# Reading a nanobody interface on frataxin

The target is frataxin from Hexamita inflata, possibly one domain of the full protein. Its binding site lies mostly on beta strands, with adjoining loops and a helical edge. The binder is a nanobody, numbered sequentially along its chain rather than by an antibody scheme. All structures and binding effects here are computed and would take experiments to confirm.

Target sequence: MNSHVCKCEPFTAIADKCLEEVTKYIDKKLPDAETKESHGVFAFKTDAGEFVLNRQVPEKQMWLSSPVSGPSHFDYVQNRFYEKNKKIGLSELLEKEIDQILKQ

Starting nanobody: QVQLQESGGGLVQAGGSLRLSCAASGSILSVYYNGWYRQAPGKQRELVAAISKNGGTIYANSVKGRFTISRDNAANTVYLQMNSLKPEDTAVYYCNVFVETADGGFRLYWGQGTQVTVSS

The predicted pose of the binder on its target:
């Protein structure tokens, strides 16, 4: 089951997996959205405006510019990205805001 | 290229106020957010406040109610109004900007920092 050795992935691997997961989620939920990908950045356009998600390796954070809720800075804690000042996870925030945009 | 210039730091007594400015210049297609961060000696750099393209803001809990971030889009300048300053606010304050540049890249730029010292 669990190993006696704690394996810690480098932050860049965790962040890139997060970017990949968000990309797949947006492709599924908003298949017609204009997207842009570059090194460590994923951006997508919605009727509410443009979201930009990027990794920030020196801070060990994921940063989001949302046209709905503004800026967020997520720390990786307990195997998820969490914004301590807004008390919300990255996945939870995106799901909420994309659902809100789709109800329009 | 994008360059940032911070100003407005200095020495102030506890309870006082300062206003920091950060002017951006260069070839910018779009600004996605601006932020203010601070680093005290021996500590990690931490978020103070950020403002995004839509005007939404976020503040660190330690500064809520005392600090206000704002942006003048025409001047391409972001401000941090700091009221009710405490000795714990002593740090070098850095601004940043996350932009799409004219060549289509996404880049984060940092200023050189401005010292804020709050005496008791």

At the start, the binder's CDR1 lies against target E50, V52, W63 and S65, CDR2 covers the region around target P71, and CDR3 reaches target K36, V41 and V52. Framework residues also take part. Every mutation is in the binder, and each mutant is built on and compared with the running best.

## 1. I58V and L108Y

What follows from a shorter side chain in CDR2 and a larger one in CDR3?

Result: Predicted affinity is much lower. V58 still touches target P71 and K86 but loses E83 and N85, while Y108 trades target W63 for Q56. Binder Y33 also loses its hydrogen bond to target N54. Thinner hydrophobic packing may be responsible, though neither mutation is isolated.

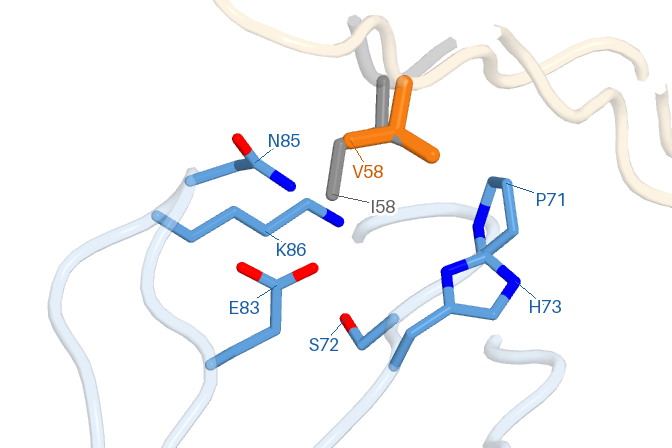
I58V near target P71, E83, N85 and K86, with the old side chain gray, the new one orange and target residues blue. Dashes in these pictures mark polar contacts in a single prediction; the text follows the consensus of the predictions, so the two can differ.

## 2. N54Q and F98N

How does the binder take a longer amide in CDR2 and an amide replacing a CDR3 ring?

Result: This is a far poorer predicted binder, with no reliable pose. Previously, binder N54 hydrogen-bonded to the target P67 backbone, and F98 rested on target V52 and N54. Glutamine may overshoot that bond, or asparagine may cover the valine poorly.

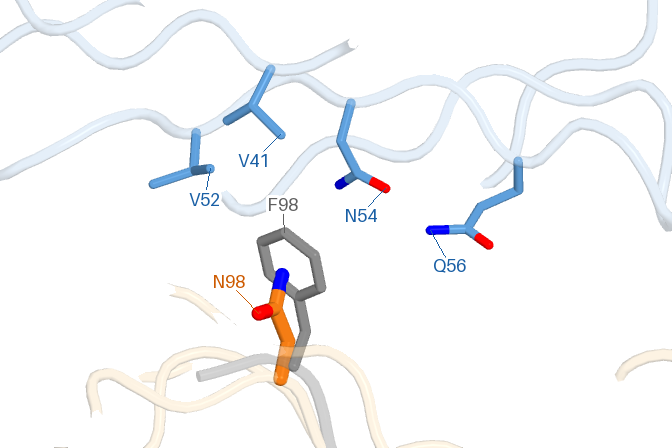
F98N laid onto the earlier design's pose, near target V52 and N54.

## 3. Y32D

What does aspartate do in place of this CDR1 tyrosine?

Result: It is predicted to weaken binding greatly, and no dependable pose emerges. Y32 lay against target E50 and V52 and hydrogen-bonded to E50. Aspartate removes the ring and would put negative charge near a glutamate, both plausible costs.

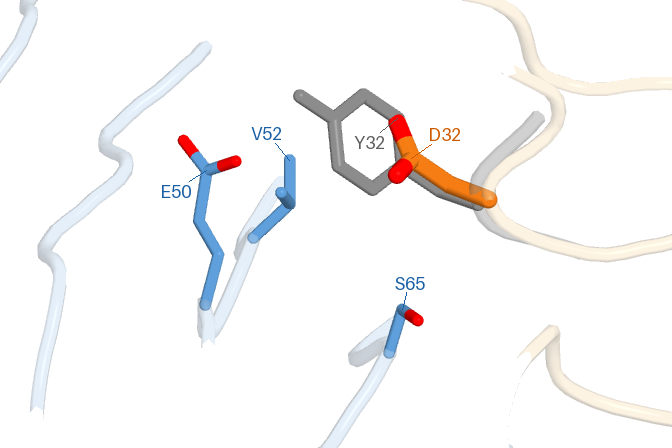
Y32D laid onto the earlier design's pose, near target E50, V52 and S65.

## 4. Y33Q and L108N

What happens when amides replace two side chains that touch target W63?

Result: Predicted affinity is about the same, so the starting design stays. Q33 gives up target N54, W63 and S65, but touches P71 and hydrogen-bonds to H73. N108 leaves W63 and hydrogen-bonds to target Q56. The new polar contacts may offset the lost packing.

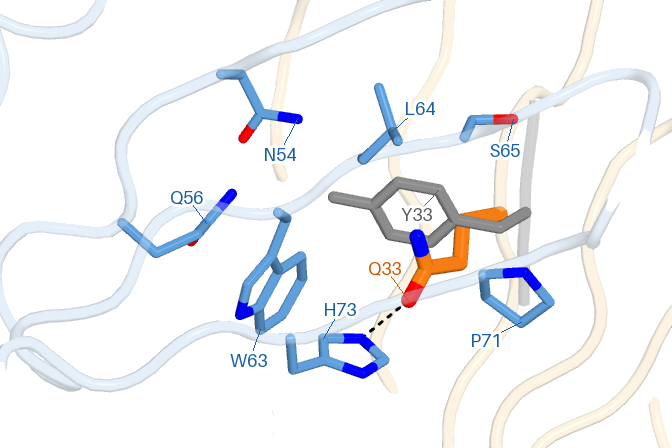
Y33Q among target N54, W63, S65, P71 and H73.

## 5. I58E and G104L

How does a charge in CDR2 combine with a leucine in CDR3?

Result: The mutant is far inferior by the score and has no trustworthy pose. Glutamate would bring negative charge where I58 nestled against target P71 and E83. G104 had no persistent contact, but leucine could restrict its loop, so the cause remains open.

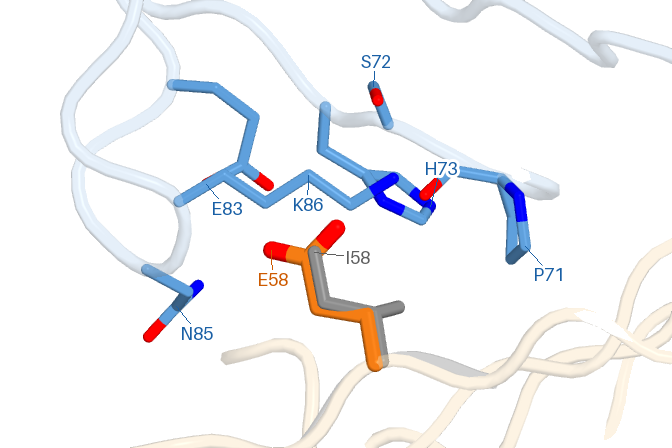
I58E laid onto the earlier design's pose, near target P71, E83 and K86.

## 6. S52G and G56Y

What comes of removing one CDR2 side chain and adding another?

Result: Predicted affinity is higher, and both mutations enter the running best. G56 only grazed the target, whereas Y56 spreads over target V68, S69 and G70. G52 gives up most of serine's contact with target G70 and P71, and binder Y33 now reaches P71 while losing its bond to target N54. A flat ring plausibly suits this exposed loop, with glycine perhaps making room, but their shares cannot be separated.

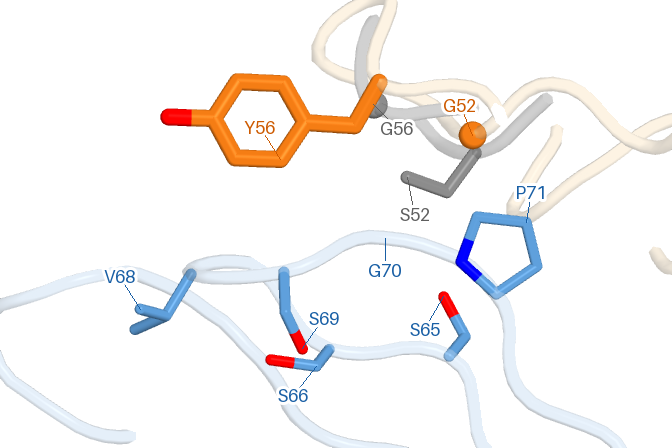
G56Y and S52G beside target V68, S69, G70 and P71.

## 7. Y33E

What does an acid do at this CDR1 position?

Result: It makes a better predicted binder and is carried forward. Like the tyrosine, E33 contacts target W63 and P71, but it leaves S65 and gains packing and a hydrogen bond with H73, while binder Y37 loses its own bond to H73. Glutamate's methylenes can lie against rings while its tip accepts a hydrogen bond, which may explain the gain. Q33 found the same histidine.

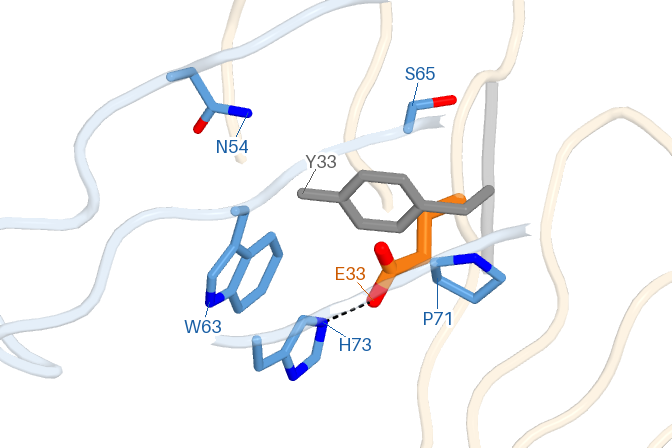
Y33E among target W63, S65, P71 and H73.

## 8. Y32H and F106L

What is the effect of smaller replacements for aromatics in CDR1 and CDR3?

Result: Predicted affinity is far lower. H32 only brushes target E50, V52 and S65, without tyrosine's hydrogen bond to E50. F106 covered target V41 and V52, whereas L106 scarcely reaches V41. Together, the mutations probably leave these hydrophobic valines poorly covered.

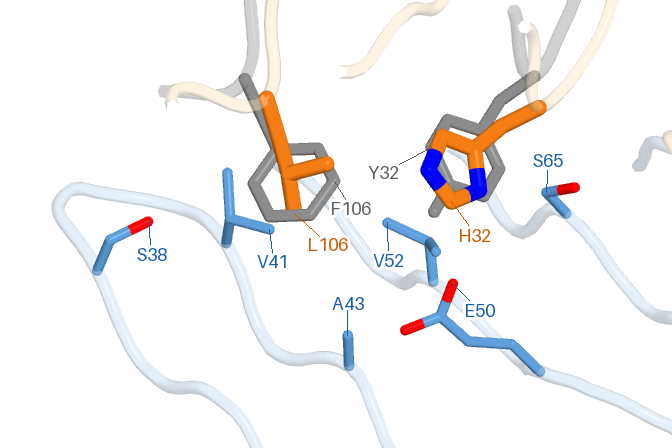
Y32H and F106L near target V41, E50, V52 and S65.

## 9. I58Y

How does an aromatic ring fare at CDR2 position 58?

Result: The mutation is predicted to weaken binding. Isoleucine sat against target P71, but tyrosine instead contacts and hydrogen-bonds to target N85. An exposed hydrogen bond competes with water and apparently fails to repay the lost proline contact.

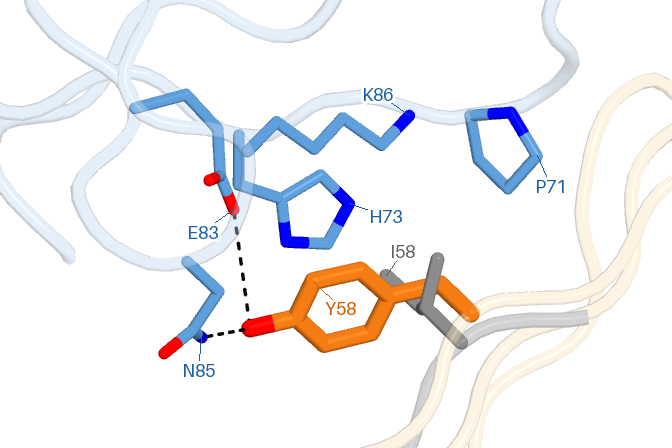
I58Y near target P71 and N85.

## 10. Y32H and Y56L

What happens when tyrosines in CDR1 and CDR2 become histidine and leucine?

Result: This mutant is a poorer predicted binder. H32 retains target V52 but loses E50 and S65. L56 keeps target S69 and G70, but loses tyrosine's packing on V68 and the hydrogen bond to its backbone. Either loss could matter, although every mutant replacing Y32 has fared worse.

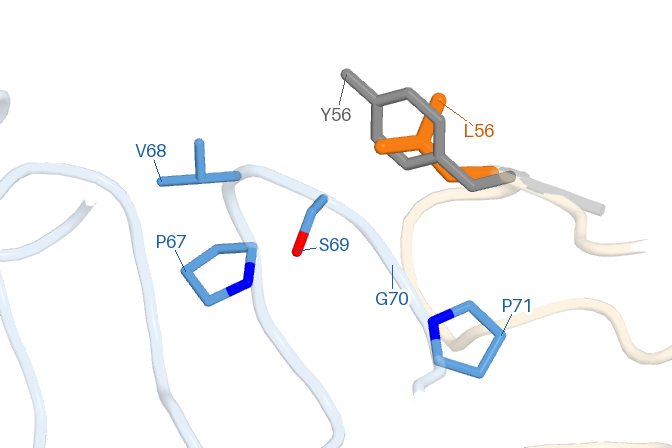
Y56L beside target V68, S69 and G70.

## 11. K53R and Y56E

What do arginine and glutamate do together in CDR2?

Result: The mutant is about level by the score and is not kept. K53 hardly reached target E50, while R53 forms a salt bridge with it. E56 holds target S69 and G70 but loses V68, and binder I58 slips off target P71. The salt bridge may compensate for these losses.

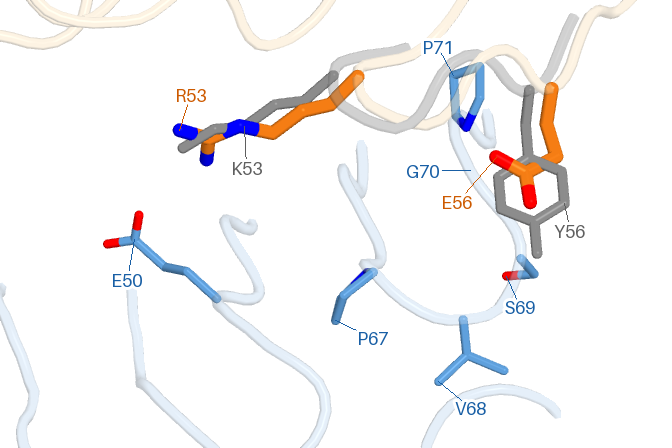
Y56E and K53R near target E50, V68, S69 and G70.

## 12. G52D

What follows from giving this CDR2 glycine an acidic side chain?

Result: Predicted affinity is lower. D52 presses against target P71, which glycine only skimmed, but binder E33 loses packing on target P71 and H73, and binder Y32 leaves target S65. Aspartate may crowd its neighbours, and its charge may repel E33.

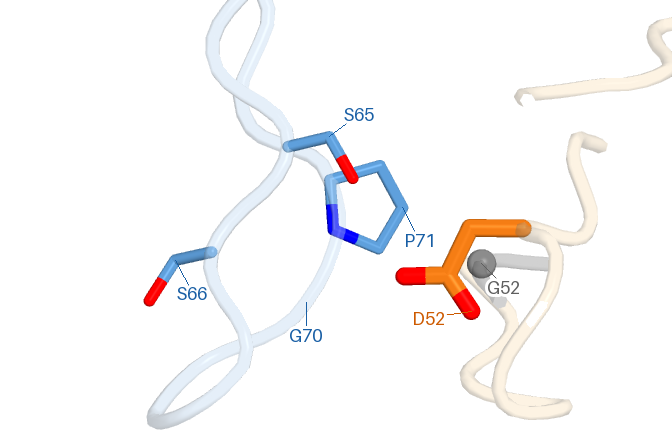
G52D near target S65, G70 and P71.

## 13. N34M and I58L

How does methionine in CDR1 combine with a shifted branch point in CDR2?

Result: The pair is predicted to strengthen binding and joins the running best. Position 34 has no lasting target contact before or after. Where I58 touched target P71, L58 also reaches S72, H73 and K86. Binder Y37 regains its hydrogen bond to H73, though Y56 loses its bond to the target V68 backbone. Leucine's shape may fit better here, but an indirect contribution from M34 remains possible.

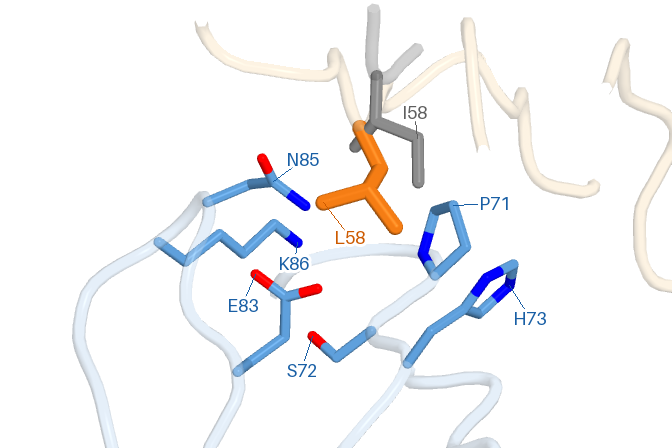
I58L among target P71, S72, H73 and K86.

## 14. G52M and L108N

What do methionine in CDR2 and asparagine in CDR3 do together?

Result: The mutant is inferior by the score. Unlike glycine, M52 lies against target S65, S66, G70 and P71, yet binder E33 loses packing on target H73. N108 hydrogen-bonds to target Q56 but gives up leucine's contact with W63. Since L108N appeared in a neutral pair earlier, crowding at 52 is a reasonable suspect, though unproven.

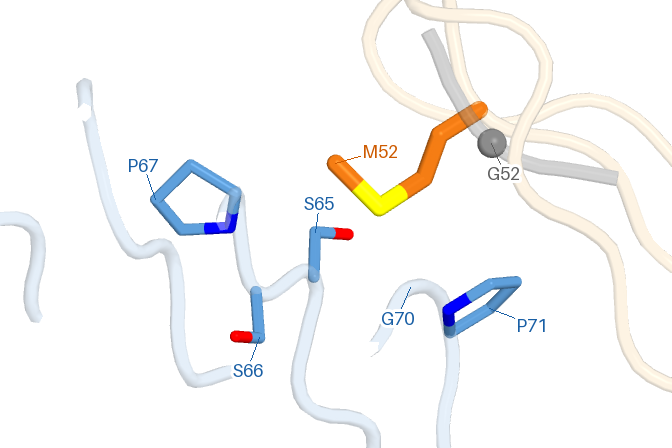
G52M near target S65, S66, G70 and P71.

## 15. L29S and G105E

What is the effect of more polar residues in CDR1 and CDR3?

Result: Predicted affinity is essentially unchanged, and the running best stays. Neither original residue holds the target steadily. S29 does not either, and E105 just brushes target S38, so both positions seem peripheral.

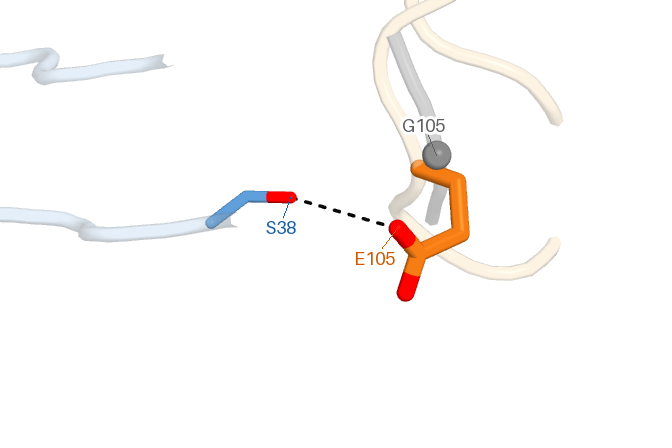
G105E near target S38.

## 16. G104P

What happens when proline stiffens CDR3?

Result: This is a comparable predicted binder and is not adopted. The G104 backbone hydrogen-bonded to target K36, whereas P104 makes no stable contact. That bond may be worth little, or rigidity may offset its loss; the contacts cannot tell us.

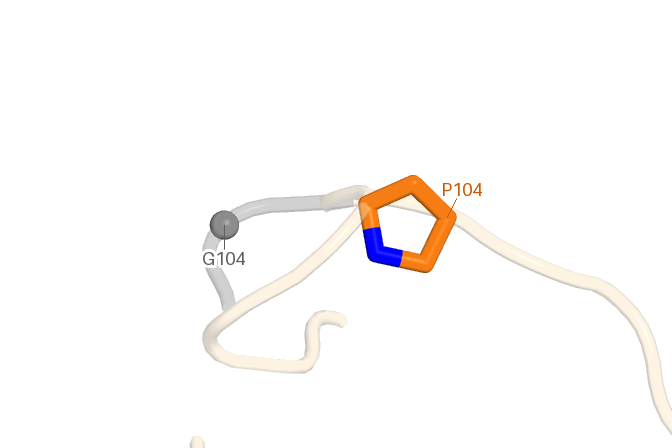
G104P, with the old binder laid onto the new pose and no target residue close enough to draw.

## The final design

The overall best is mutant 13, carrying Y33E, N34M, S52G, G56Y and I58L. Its predicted affinity is far higher than the starting design's, and its interface is modelled with confidence.

Final nanobody: QVQLQESGGGLVQAGGSLRLSCAASGSILSVYEMGWYRQAPGKQRELVAAIGKNGYTLYANSVKGRFTISRDNAANTVYLQMNSLKPEDTAVYYCNVFVETADGGFRLYWGQGTQVTVSS

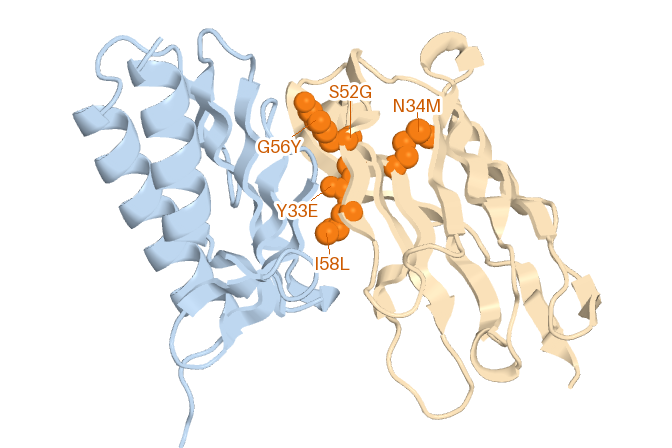
The final complex, with the target pale blue, the binder pale orange and side chains that differ from the start as orange spheres.

## What this target wants

The predictions favor tyrosine at binder position 32, covering target V52 and bonding to E50, and glutamate at 33, reaching past target W63 to H73. In CDR2 they favor glycine at 52, tyrosine at 56 along the target V68–G70 loop, and leucine at 58 against target P71 and H73. Binder F98, F106 and N54 seem worth keeping, though each was changed only in a pair. Salt bridges from binder R45 to target E59 and binder E100 to target K36 remain in the final model but are untested.

The predictions argue against shrinking Y32, especially to an acid, against aspartate and probably other bulk at 52, and against tyrosine at 58, with weaker evidence against valine or glutamate there. They favor added contact that leaves the neighbouring packing around target P71 and H73 in place.